The target is a holo-[acyl-carrier-protein] synthase from Planctomycetota, a member of the enzyme family that attaches the phosphopantetheine arm to acyl carrier proteins. The binder is a nanobody of 122 residues. Changes to it were tried one design after another, each built on the best version so far, called here the parent sequence. The structures and the binding outcomes alike were computed from predicted interfaces, not measured, so whether any design truly binds is unknown. Residues are numbered sequentially along each chain shown, not by an antibody scheme.

Target sequence: MFFLQSFRGVKVYIGIDLVEVGRIRDLFTRHESFLGRIYTPKEVEYSLSKRNKFEHLAARFAIKEAVVKALGTGMKWTDIELLNDPSGRPYLKLHGRAKELANEKGIHTWDVSITHTKEHAVGQVLLMPGISSR

Starting nanobody: QVQLVETGGGLVQAGGSLRLSCAASGNTSSIRIYGWYRQAPGKQRELVAAIFKGGYIIYADSVQGRFTISRDNAKNAVYLQMNSLTPEDTAVYFCNALEGGPGAGSGSYDYWGQGTQVTVSS

Computed backbone of the complex, before any changes:
């Protein structure tokens, strides 16, 4: 009973986005600075190391869009960074204005999920206050 | 339609330097990124460095500050200067060119060289 009452009033921010992989390849083809303006060096390094490079780039773009939907505008694309741990599991880091927006909303924890096919990538983010802190 | 030929590999003692060259031939007008990758025995191929058509450069964390990628557009060549080499840098090094193109239905747009062996002795 007390544990359930502790969750009352918790604000959860959610974002989801669907990205066509072909759109990402088109942007890459048409705009020489696309990758450097949208992605961090680590995101580009990870994606270029994969055979299905554009699926990984699309998934990262989807997460960036999902965060914008959850937190609002005014962030640089590179403020939203999707990385991978040694097991390959994705995790989200927020920098700069994105981190400031999260702090203003009392957000201290977040999680992500991604999936992609040859043609589409989906990114979802949940952002919420920490459980153990006031 | 693009051929890549690597040269400059060899045996070097730890702490030494090597310079790899990649000559690109054929229709290179659509290439957007040149990269160096490496594959050590029993490991997956990994990105070492990439240089974009617009001059943006990326390095793997393990080589940052020790390796330098550069490009000579007049010669259609890409270089990798490798300094402060360690035995962990031992691998076959591959040149890669990533082509732009239509987004729909296309397979790989990568071109690969045959690779050049770099061996760093302790």
């Amino acid at each position: 009973m007390f544990f359930l009452q502790s969750f009352r009033g918790v604000k959860v921010y959610i974002g989801i986005d669907l990205v066509e992989v072909g759109r990402i390849r088109d942007l890459f083809t048409r705009h020489e600075s696309f990758l450097g303006r949208i992605y961090t060096p680590k995101e580009v390094e990870y994606s270029l190391s994969k055979r299905n490079k554009f699926e990984h780039l699309a998934a990262r773009f989807a997460i960036k869009e999902a965060v914008v939907k959850a937190l609002g505008t005014g962030m640089k694309w590179t403020d939203i960074e999707l990385l991978n741990d040694p097991s390959g599991r994705p995790y989200l880091k927020l920098h700069g204005r994105a981190k400031e927006l999260a702090n203003e909303k009392g957000i201290h924890t977040w999680d992500v999920s991604i999936t992609h096919t040859k043609e589409h990538a989906v990114g979802q983010v949940l952002l919420m206050p920490g459980i153990s802190s006031r | 339609q693009v051929q890549l030929v690597e040269t400059g590999g060899g045996l070097v003692q730890a702490g030494g330097s090597l310079r790899l060259s990649c000559a690109a031939s054929g229709n290179t007008s659509s290439i957007r990124i040149y990269g160096w990758y490496r594959q050590a025995p029993g490991k997956q191929r990994e990105l070492v460095a990439a240089i974009f058509k617009g001059g943006y450069i990326i390095y793997a964390d393990s080589v940052q500050g020790r390796f330098t990628i550069s490009r000579d557009n007049a010669k259609n060549a890409v270089y990798l200067q490798m300094n402060s080499l360690t035995p962990e840098d031992t691998a076959v090094y591959f040149c890669n060119a990533l082509e732009g193109g239509p987004g729909a239905g296309s397979g790989s747009y990568d071109y690969w060289g045959q690779g050049t062996q770099v061996t760093v002795s302790s």

In its modelled pose, the starting nanobody sat on a mostly helical face of the target. From CDR1, Arg32 and Ile33 both lay against the target's Phe28; Arg32 also used its side chain to hydrogen-bond the backbone of Thr29, and Ile33 reached Leu48. CDR2 covered the neighboring ground: Phe52 on Leu35 and Val44, Tyr56 on Gly36, Ile58 on Val44 and Glu45, and the binder's Lys53 paired in charge with the target's Glu32. In CDR3, Leu98 rested on the target's Phe28 and Lys53, Asp110 formed a salt bridge with that same target lysine, and the backbones of Glu99, Gly101 and Gly103 hydrogen-bonded Arg25, Thr29 and Asp26. Framework residues helped too, with Leu47 on Glu45 and Leu48, and Tyr37 bonded to the backbone of Leu48.

The first design carried S108L, late in CDR3. It was predicted to bind far worse than the parent sequence, which stayed as it was. Ser108 had only grazed the target's Arg51, so no strong contact was at stake there, yet with leucine the model could no longer place the binder reliably. A larger, water-shunning side chain may simply have suited this spot beside a charged arginine poorly.

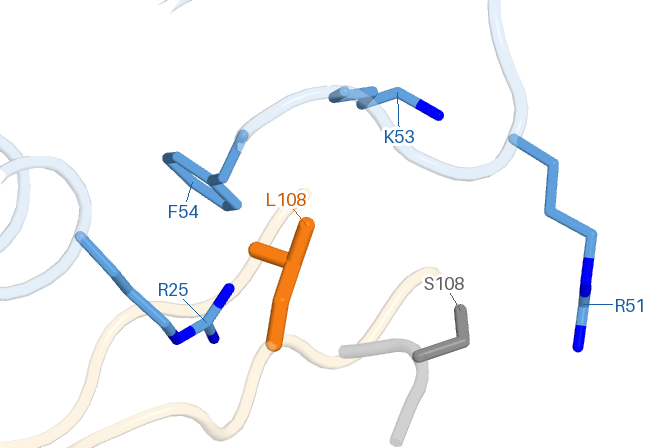
Close-up of S108L laid onto the earlier pose, with the old side chain in gray, the new one in orange and the target's Arg25, Arg51, Lys53 and Phe54 in blue. These views use one predicted model apiece and draw its polar contacts as dashes; the description keeps to bonds found in a majority of the models.

Next came R32K + L98D, one change in CDR1 and one in CDR3. This pair was expected to reduce affinity greatly, and neither change was kept. Arg32 had contacted Phe28 and Thr29, while Leu98 had lain on Phe28 and the target's Lys53; the new model gave no trustworthy placement for either replacement. A charged aspartate is a poor stand-in for leucine against an aromatic ring, which may be part of the reason, but this design alone could not separate the two changes.

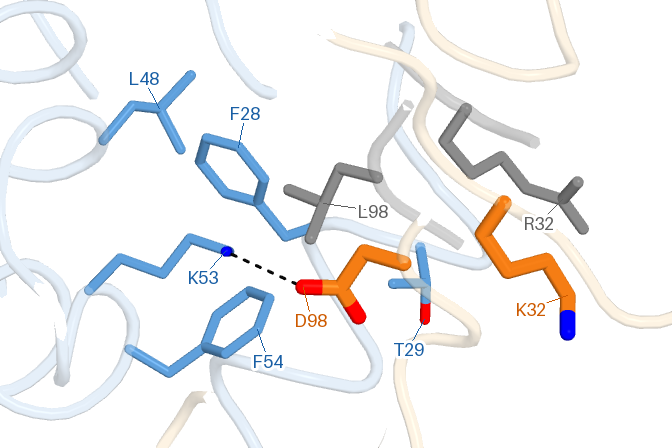
Close-up of R32K and L98D, with the target's Phe28, Thr29, Leu48, Lys53 and Phe54 drawn.

The following design, G103D + D110G, altered two CDR3 positions. It was predicted to bind far worse, so the parent sequence still stood. Gly103 lost its backbone hydrogen bond to Asp26, and position 110 lost its salt bridge with the target's Lys53; neither new residue held a steady contact. The rest of the interface shifted as well: Phe52 moved onto Phe28 and Glu32, while Ile33 let go of Leu48. The missing charge pair with the target's lysine plausibly contributed, though the changes came together.

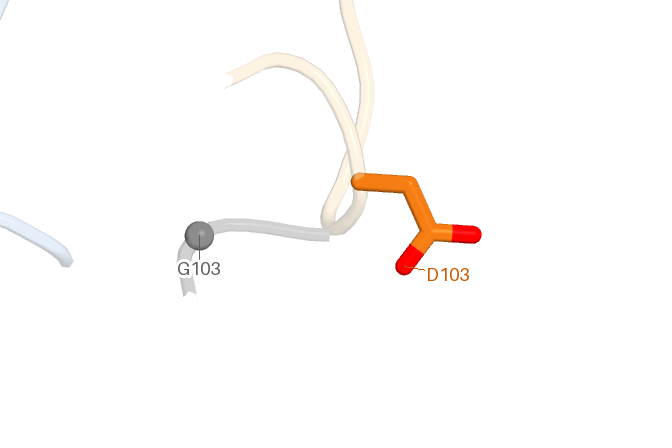
Close-up of G103D with the old binder laid onto the new pose, where no target residue is close enough to be drawn.

F52T followed, a single change in CDR2. This design was predicted to bind better, and it became the new parent sequence. The contacts don't explain the gain. Phe52 had packed against Leu35 and Val44, whereas Thr52 only brushed Leu35, and the binder's neighboring Lys53 lost its salt bridge with Glu32. At most, the result suggests that a large aromatic side chain was not needed here.

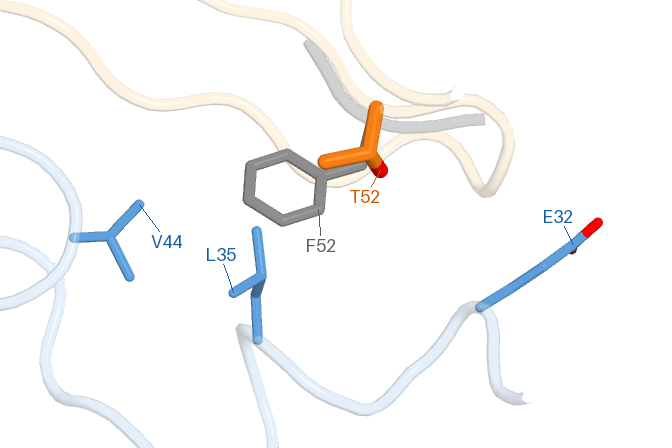
Close-up of F52T, with the target's Glu32, Leu35 and Val44 drawn.

With Thr52 in place, G100W + G107Q changed two glycines in CDR3. The pair was predicted to bind worse and was dropped. Trp100 made plenty of new contacts, packing on Phe28 and Phe54 and hydrogen-bonding with Thr29 and the backbone of Arg25. But Arg32 lost its hold on Phe28 and Thr29, Ile33 came away from Phe28, and the backbone bond from position 107 to Arg25 disappeared. The bulk of tryptophan may have crowded CDR1 off Phe28.

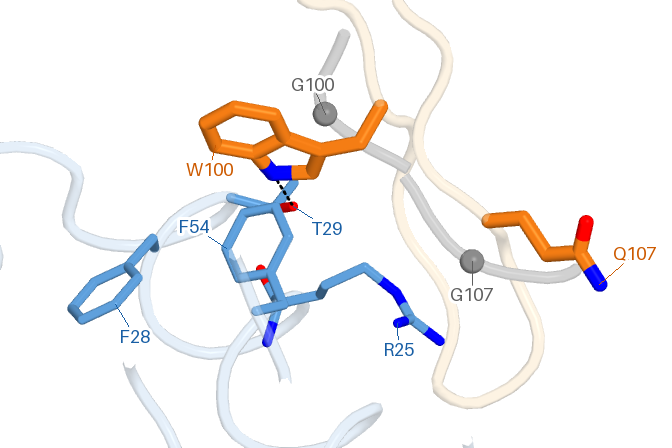
Close-up of G100W and G107Q, with the target's Arg25, Phe28, Thr29 and Phe54 drawn.

R32K was then tested by itself in CDR1. Its predicted binding was essentially level with the parent sequence, which was retained. Lys32 still lay on Phe28 and still hydrogen-bonded the backbone of Thr29, now packing on that threonine too. Lysine and arginine are both long and positively charged, which probably explains the tolerance. The result also casts suspicion on L98D in the earlier pair, although that pair was tested before Thr52 arrived.

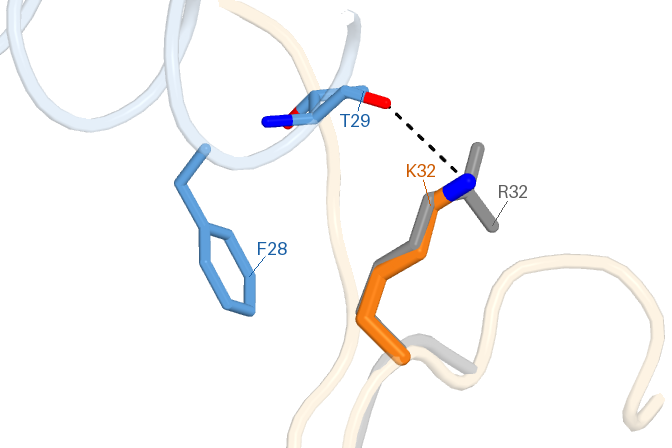
Close-up of R32K, with the target's Phe28 and Thr29 drawn.

Y56R + D110S joined a CDR2 change to one in CDR3. Predicted affinity fell sharply, and the parent sequence was unchanged. Before, Tyr56 had rested on Leu35 and Gly36, and Asp110 had paired with the target's Lys53. Afterward the model offered no dependable arrangement to inspect. Serine has no charge with which to answer that lysine, a likely cost, but the share owed to Arg56 remained open.

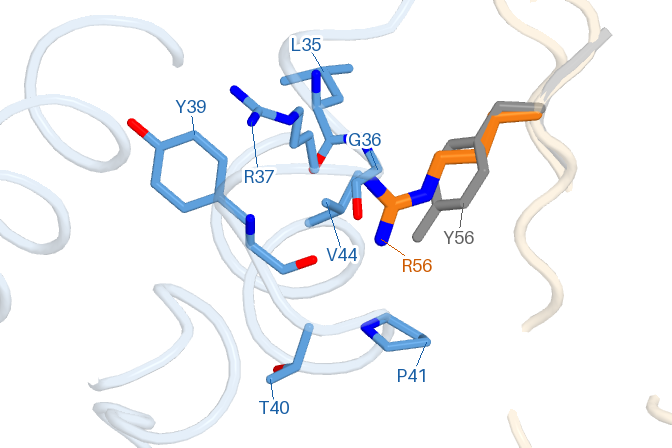
Close-up of Y56R laid onto the earlier pose, with the target's Leu35, Gly36, Arg37, Tyr39, Thr40, Pro41 and Val44 drawn.

I58F was a lone change near the end of CDR2. It was expected to reduce affinity by a large margin, so Ile58 remained. The isoleucine had nestled among Pro41, Val44 and Glu45; the phenylalanine kept only Val44, and Ile33 lost Leu48 at the same time. The binder's Lys53 did regain contact with Glu32, evidently without compensating. The larger ring was probably a poor fit for the space isoleucine had filled.

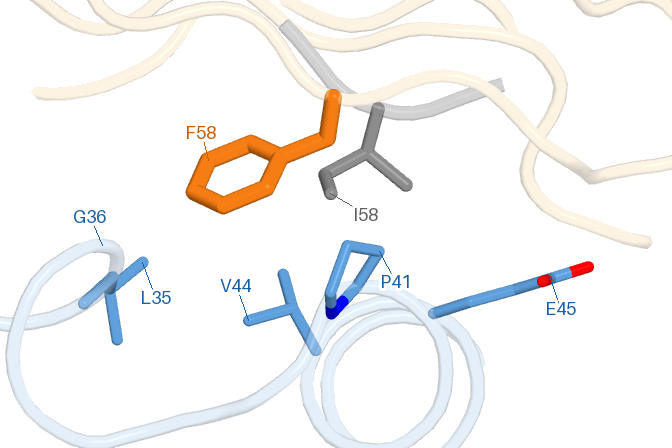
Close-up of I58F, with the target's Leu35, Gly36, Pro41, Val44 and Glu45 drawn.

I33L + Y56R combined CDR1 and CDR2. This design, too, was predicted to bind far worse, and the parent sequence carried on. Leu33 held on to Leu48 but lost Phe28, while Arg56 held on to Gly36 but lost Leu35. Ile58 also gave up Pro41. A charged arginine is an unpromising partner for Leu35, which may account for some of the drop, though the blame can't be divided between the two.

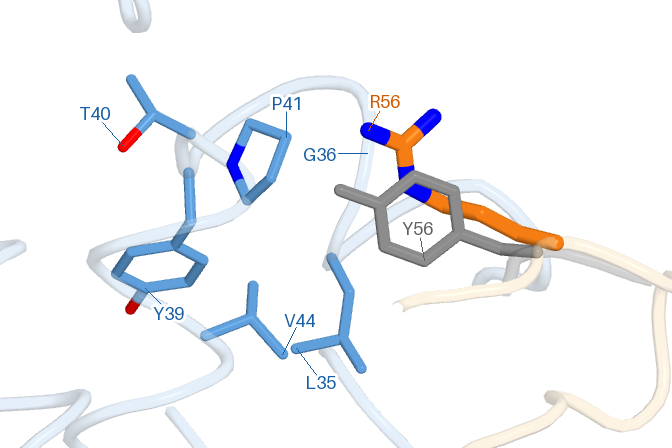
Close-up of Y56R, with the target's Leu35, Gly36, Tyr39, Thr40, Pro41 and Val44 drawn.

I33M + G100S paired the same CDR1 position with one in CDR3. The design was predicted to bind better, and both changes passed into the new parent sequence. Met33 touched Phe28 and Leu48 just as Ile33 had. Ser100, where glycine had made only light contact, hydrogen-bonded with Arg25 and Thr29 and packed on the latter. There were trades elsewhere: Asp61 lost a salt bridge with Lys42 but gained a backbone bond to Glu45, and Ser106 gained one to Arg25. A small polar side chain seems well matched to the polar surroundings of position 100, but the pair was never split.

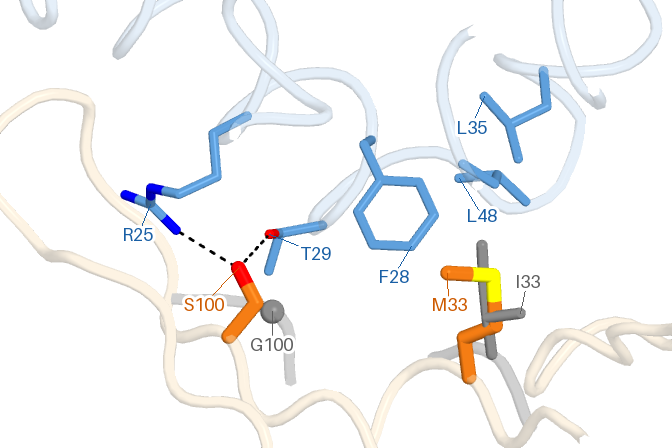
Close-up of I33M and G100S, with the target's Arg25, Phe28, Thr29, Leu35 and Leu48 drawn.

S106A + G107T affected two adjacent CDR3 residues. Predicted binding hardly moved, and the parent sequence was kept. Ala106 preserved the hydrogen bond to Arg25, while Thr107 lost its own and merely skimmed that arginine. Since the bond at position 106 comes from the backbone, removing the serine side chain probably cost little.

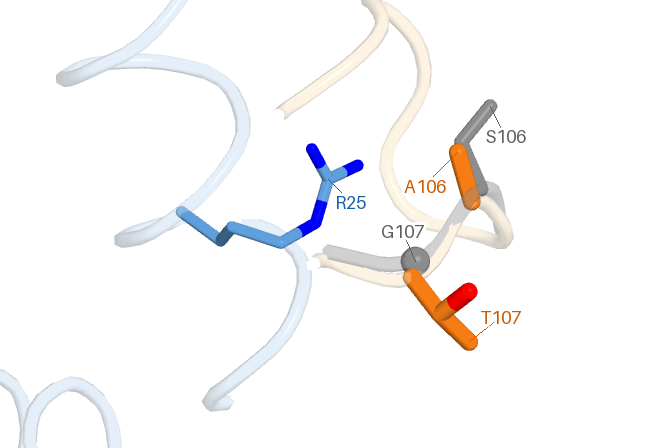
Close-up of S106A and G107T, with the target's Arg25 drawn.

D110Q was a single change at the end of CDR3. It was predicted to bind far worse, leaving Asp110 in the parent sequence. On paper the glutamine looked busy: it hydrogen-bonded the target's Lys53 and the backbone of Arg51, and packed on the lysine as well. What it lacked was a negative charge, and losing the salt bridge is the likeliest explanation.

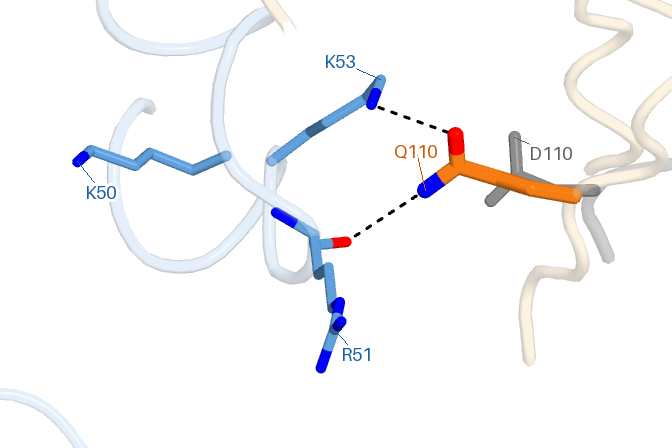
Close-up of D110Q, with the target's Lys50, Arg51 and Lys53 drawn.

G107N + D110Y returned to the same end of the loop. This pair was expected to reduce affinity greatly, and it was not adopted. The parent's backbone bond from Gly107 to Arg25 and its salt bridge from Asp110 to the target's Lys53 had no reliable replacements, because the model could not settle on a placement. Tyrosine, like glutamine, is uncharged here, consistent with a need for the acid, although Asn107 may also have mattered.

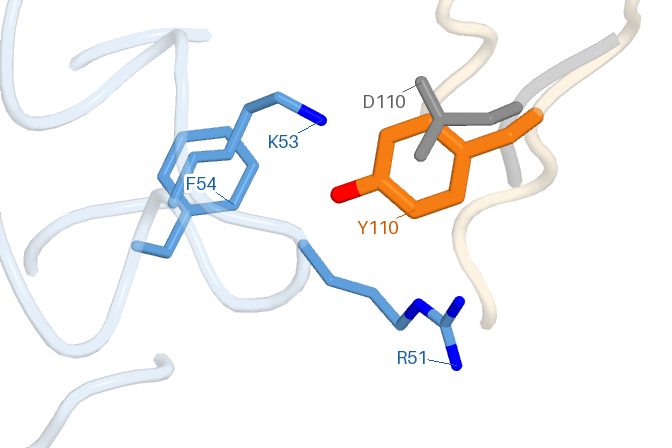
Close-up of D110Y laid onto the earlier pose, with the target's Arg51, Lys53 and Phe54 drawn.

S100L + G101E changed neighbors in the middle of CDR3. The design was predicted to bind worse, so both original residues stayed. Leu100 packed on Arg25, Phe28 and Phe54, but Ser100's hydrogen bonds to Arg25 and Thr29 were gone, as was the backbone bond from position 101 to Arg25. Leucine's side chain cannot form hydrogen bonds, a probable part of the loss.

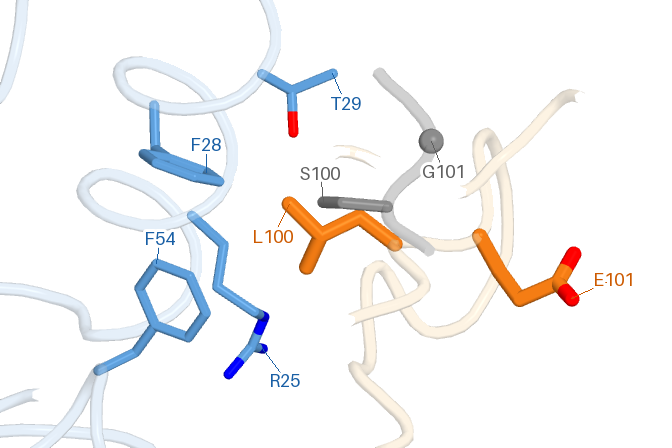
Close-up of S100L and G101E, with the target's Arg25, Phe28, Thr29 and Phe54 drawn.

S100G + S108Y put glycine back at position 100 and an aromatic residue at 108. It was predicted to bind worse and was set aside. Gly100 kept a backbone bond to Arg25 but had no side chain to engage Thr29, which may have hurt. Tyr108 packed on Arg51, and Arg32 recovered its bond to the backbone of Thr29, yet neither gain was enough.

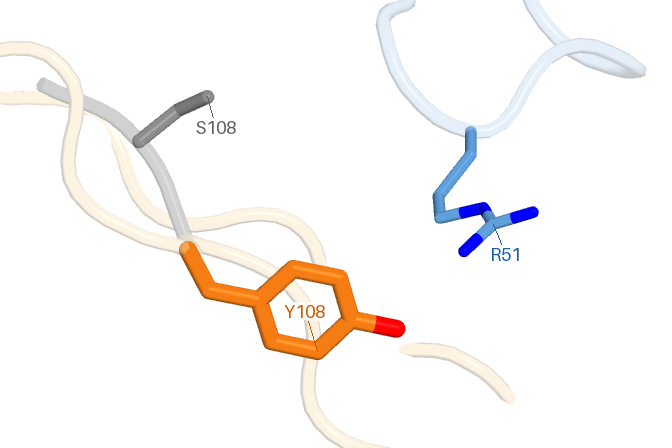
Close-up of S108Y with the old binder laid onto the new pose and the target's Arg51 drawn.

M33W + G103E enlarged two positions, in CDR1 and CDR3. Predicted binding was far worse, and the parent sequence held. Met33 had covered Phe28 and Leu48, and Gly103 had offered backbone bonds to Arg25 and Asp26; the new model was too uncertain to show what replaced them. Placing an acidic glutamate near Asp26 would risk repulsion, but tryptophan's size could equally be at fault.

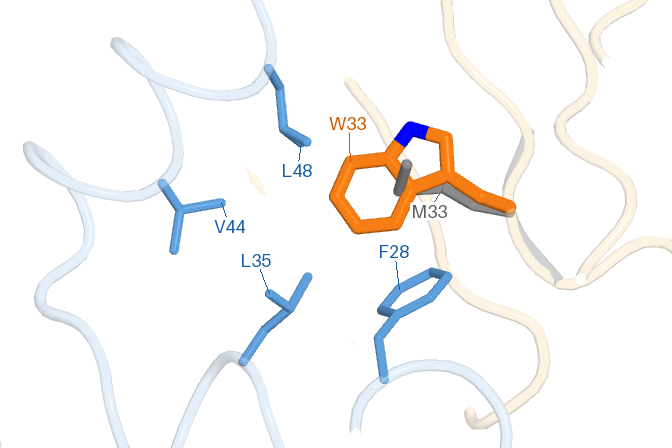
Close-up of M33W laid onto the earlier pose, with the target's Phe28, Leu35, Val44 and Leu48 drawn.

S100R + G107S again altered CDR3. The pair was predicted to bind worse, and Ser100 and Gly107 were retained. Arg100 gained a salt bridge with Asp26 and packed on Thr29, but it also sat close to Arg25, another positive charge. That repulsion may have outweighed the new pairing. Position 107 meanwhile lost its backbone bond to Arg25.

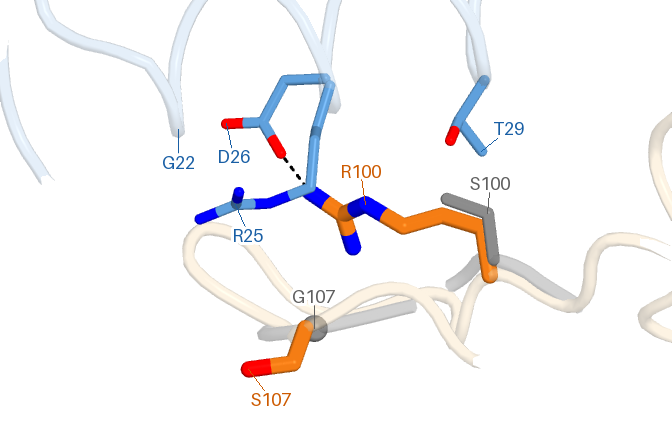
Close-up of S100R and G107S, with the target's Gly22, Arg25, Asp26 and Thr29 drawn.

A104E + S108G touched two lightly engaged CDR3 positions. This design was predicted to bind worse, so neither change was carried forward. Ala104 had skimmed Gly22, Arg23, Arg25 and Asp26, while Glu104 found no steady partner; Gly108 just grazed Phe54. Gly105 even gained a backbone bond to Arg25. These small shifts don't account for the result.

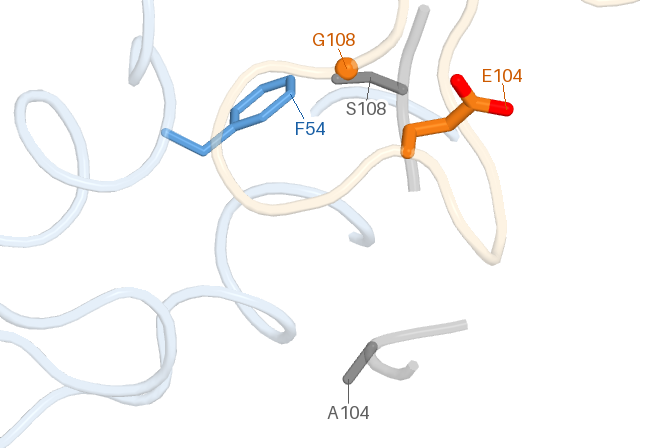
Close-up of S108G and A104E with the old binder laid onto the new pose and the target's Phe54 drawn.

The best design overall was therefore the parent sequence carrying F52T, I33M and G100S. It was predicted to bind far better than the starting nanobody, with a confidently modelled interface.

Final nanobody: QVQLVETGGGLVQAGGSLRLSCAASGNTSSIRMYGWYRQAPGKQRELVAAITKGGYIIYADSVQGRFTISRDNAKNAVYLQMNSLTPEDTAVYFCNALESGPGAGSGSYDYWGQGTQVTVSS

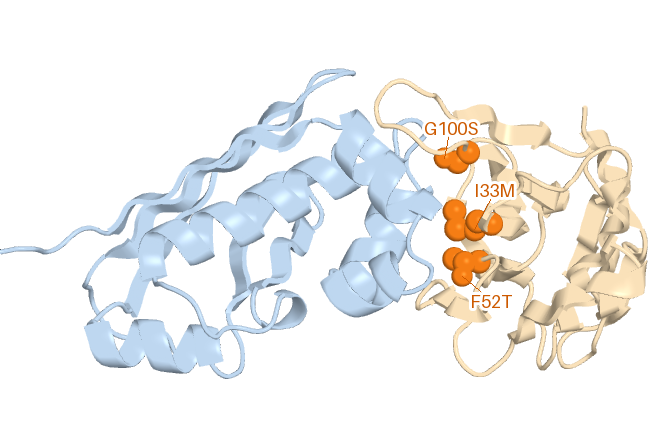
The whole final complex, with the target in pale blue, the binder in pale orange and the side chains that differ from the start, at positions 33, 52 and 100, as orange spheres.

What does this target want from a binder? The predictions favor a greasy center, with a medium-sized, flexible or branched side chain at position 33 against Phe28 and Leu48, and leucine at 98 beside Phe28. Methionine came out ahead at 33, though only alongside Ser100. Position 32 accepts either arginine or lysine. In CDR2, Ile58 fits Pro41, Val44 and Glu45, and a larger phenylalanine is best avoided. Tyr56 looks worth keeping on Leu35 and Gly36; arginine there appeared only in much weaker designs, always with a second change. Position 52 does better with a small threonine than with phenylalanine, for reasons the contacts leave unclear.

In CDR3, the clearest demand is a negative charge at 110 to meet the target's Lys53. Every replacement fared far worse, including glutamine on its own. Position 100 favors a small polar serine near Arg25 and Thr29; tryptophan, leucine, arginine and glycine all came in weaker pairs. Gly103 is best left alone, since acidic residues there, close to Asp26, appeared only in much weaker designs. Positions 106 and 107 can tolerate alanine and threonine together, but that is no license for every substitution at 107. Position 108 makes little contact, yet leucine alone was very costly there, a reminder that a quiet position is not necessarily a free one.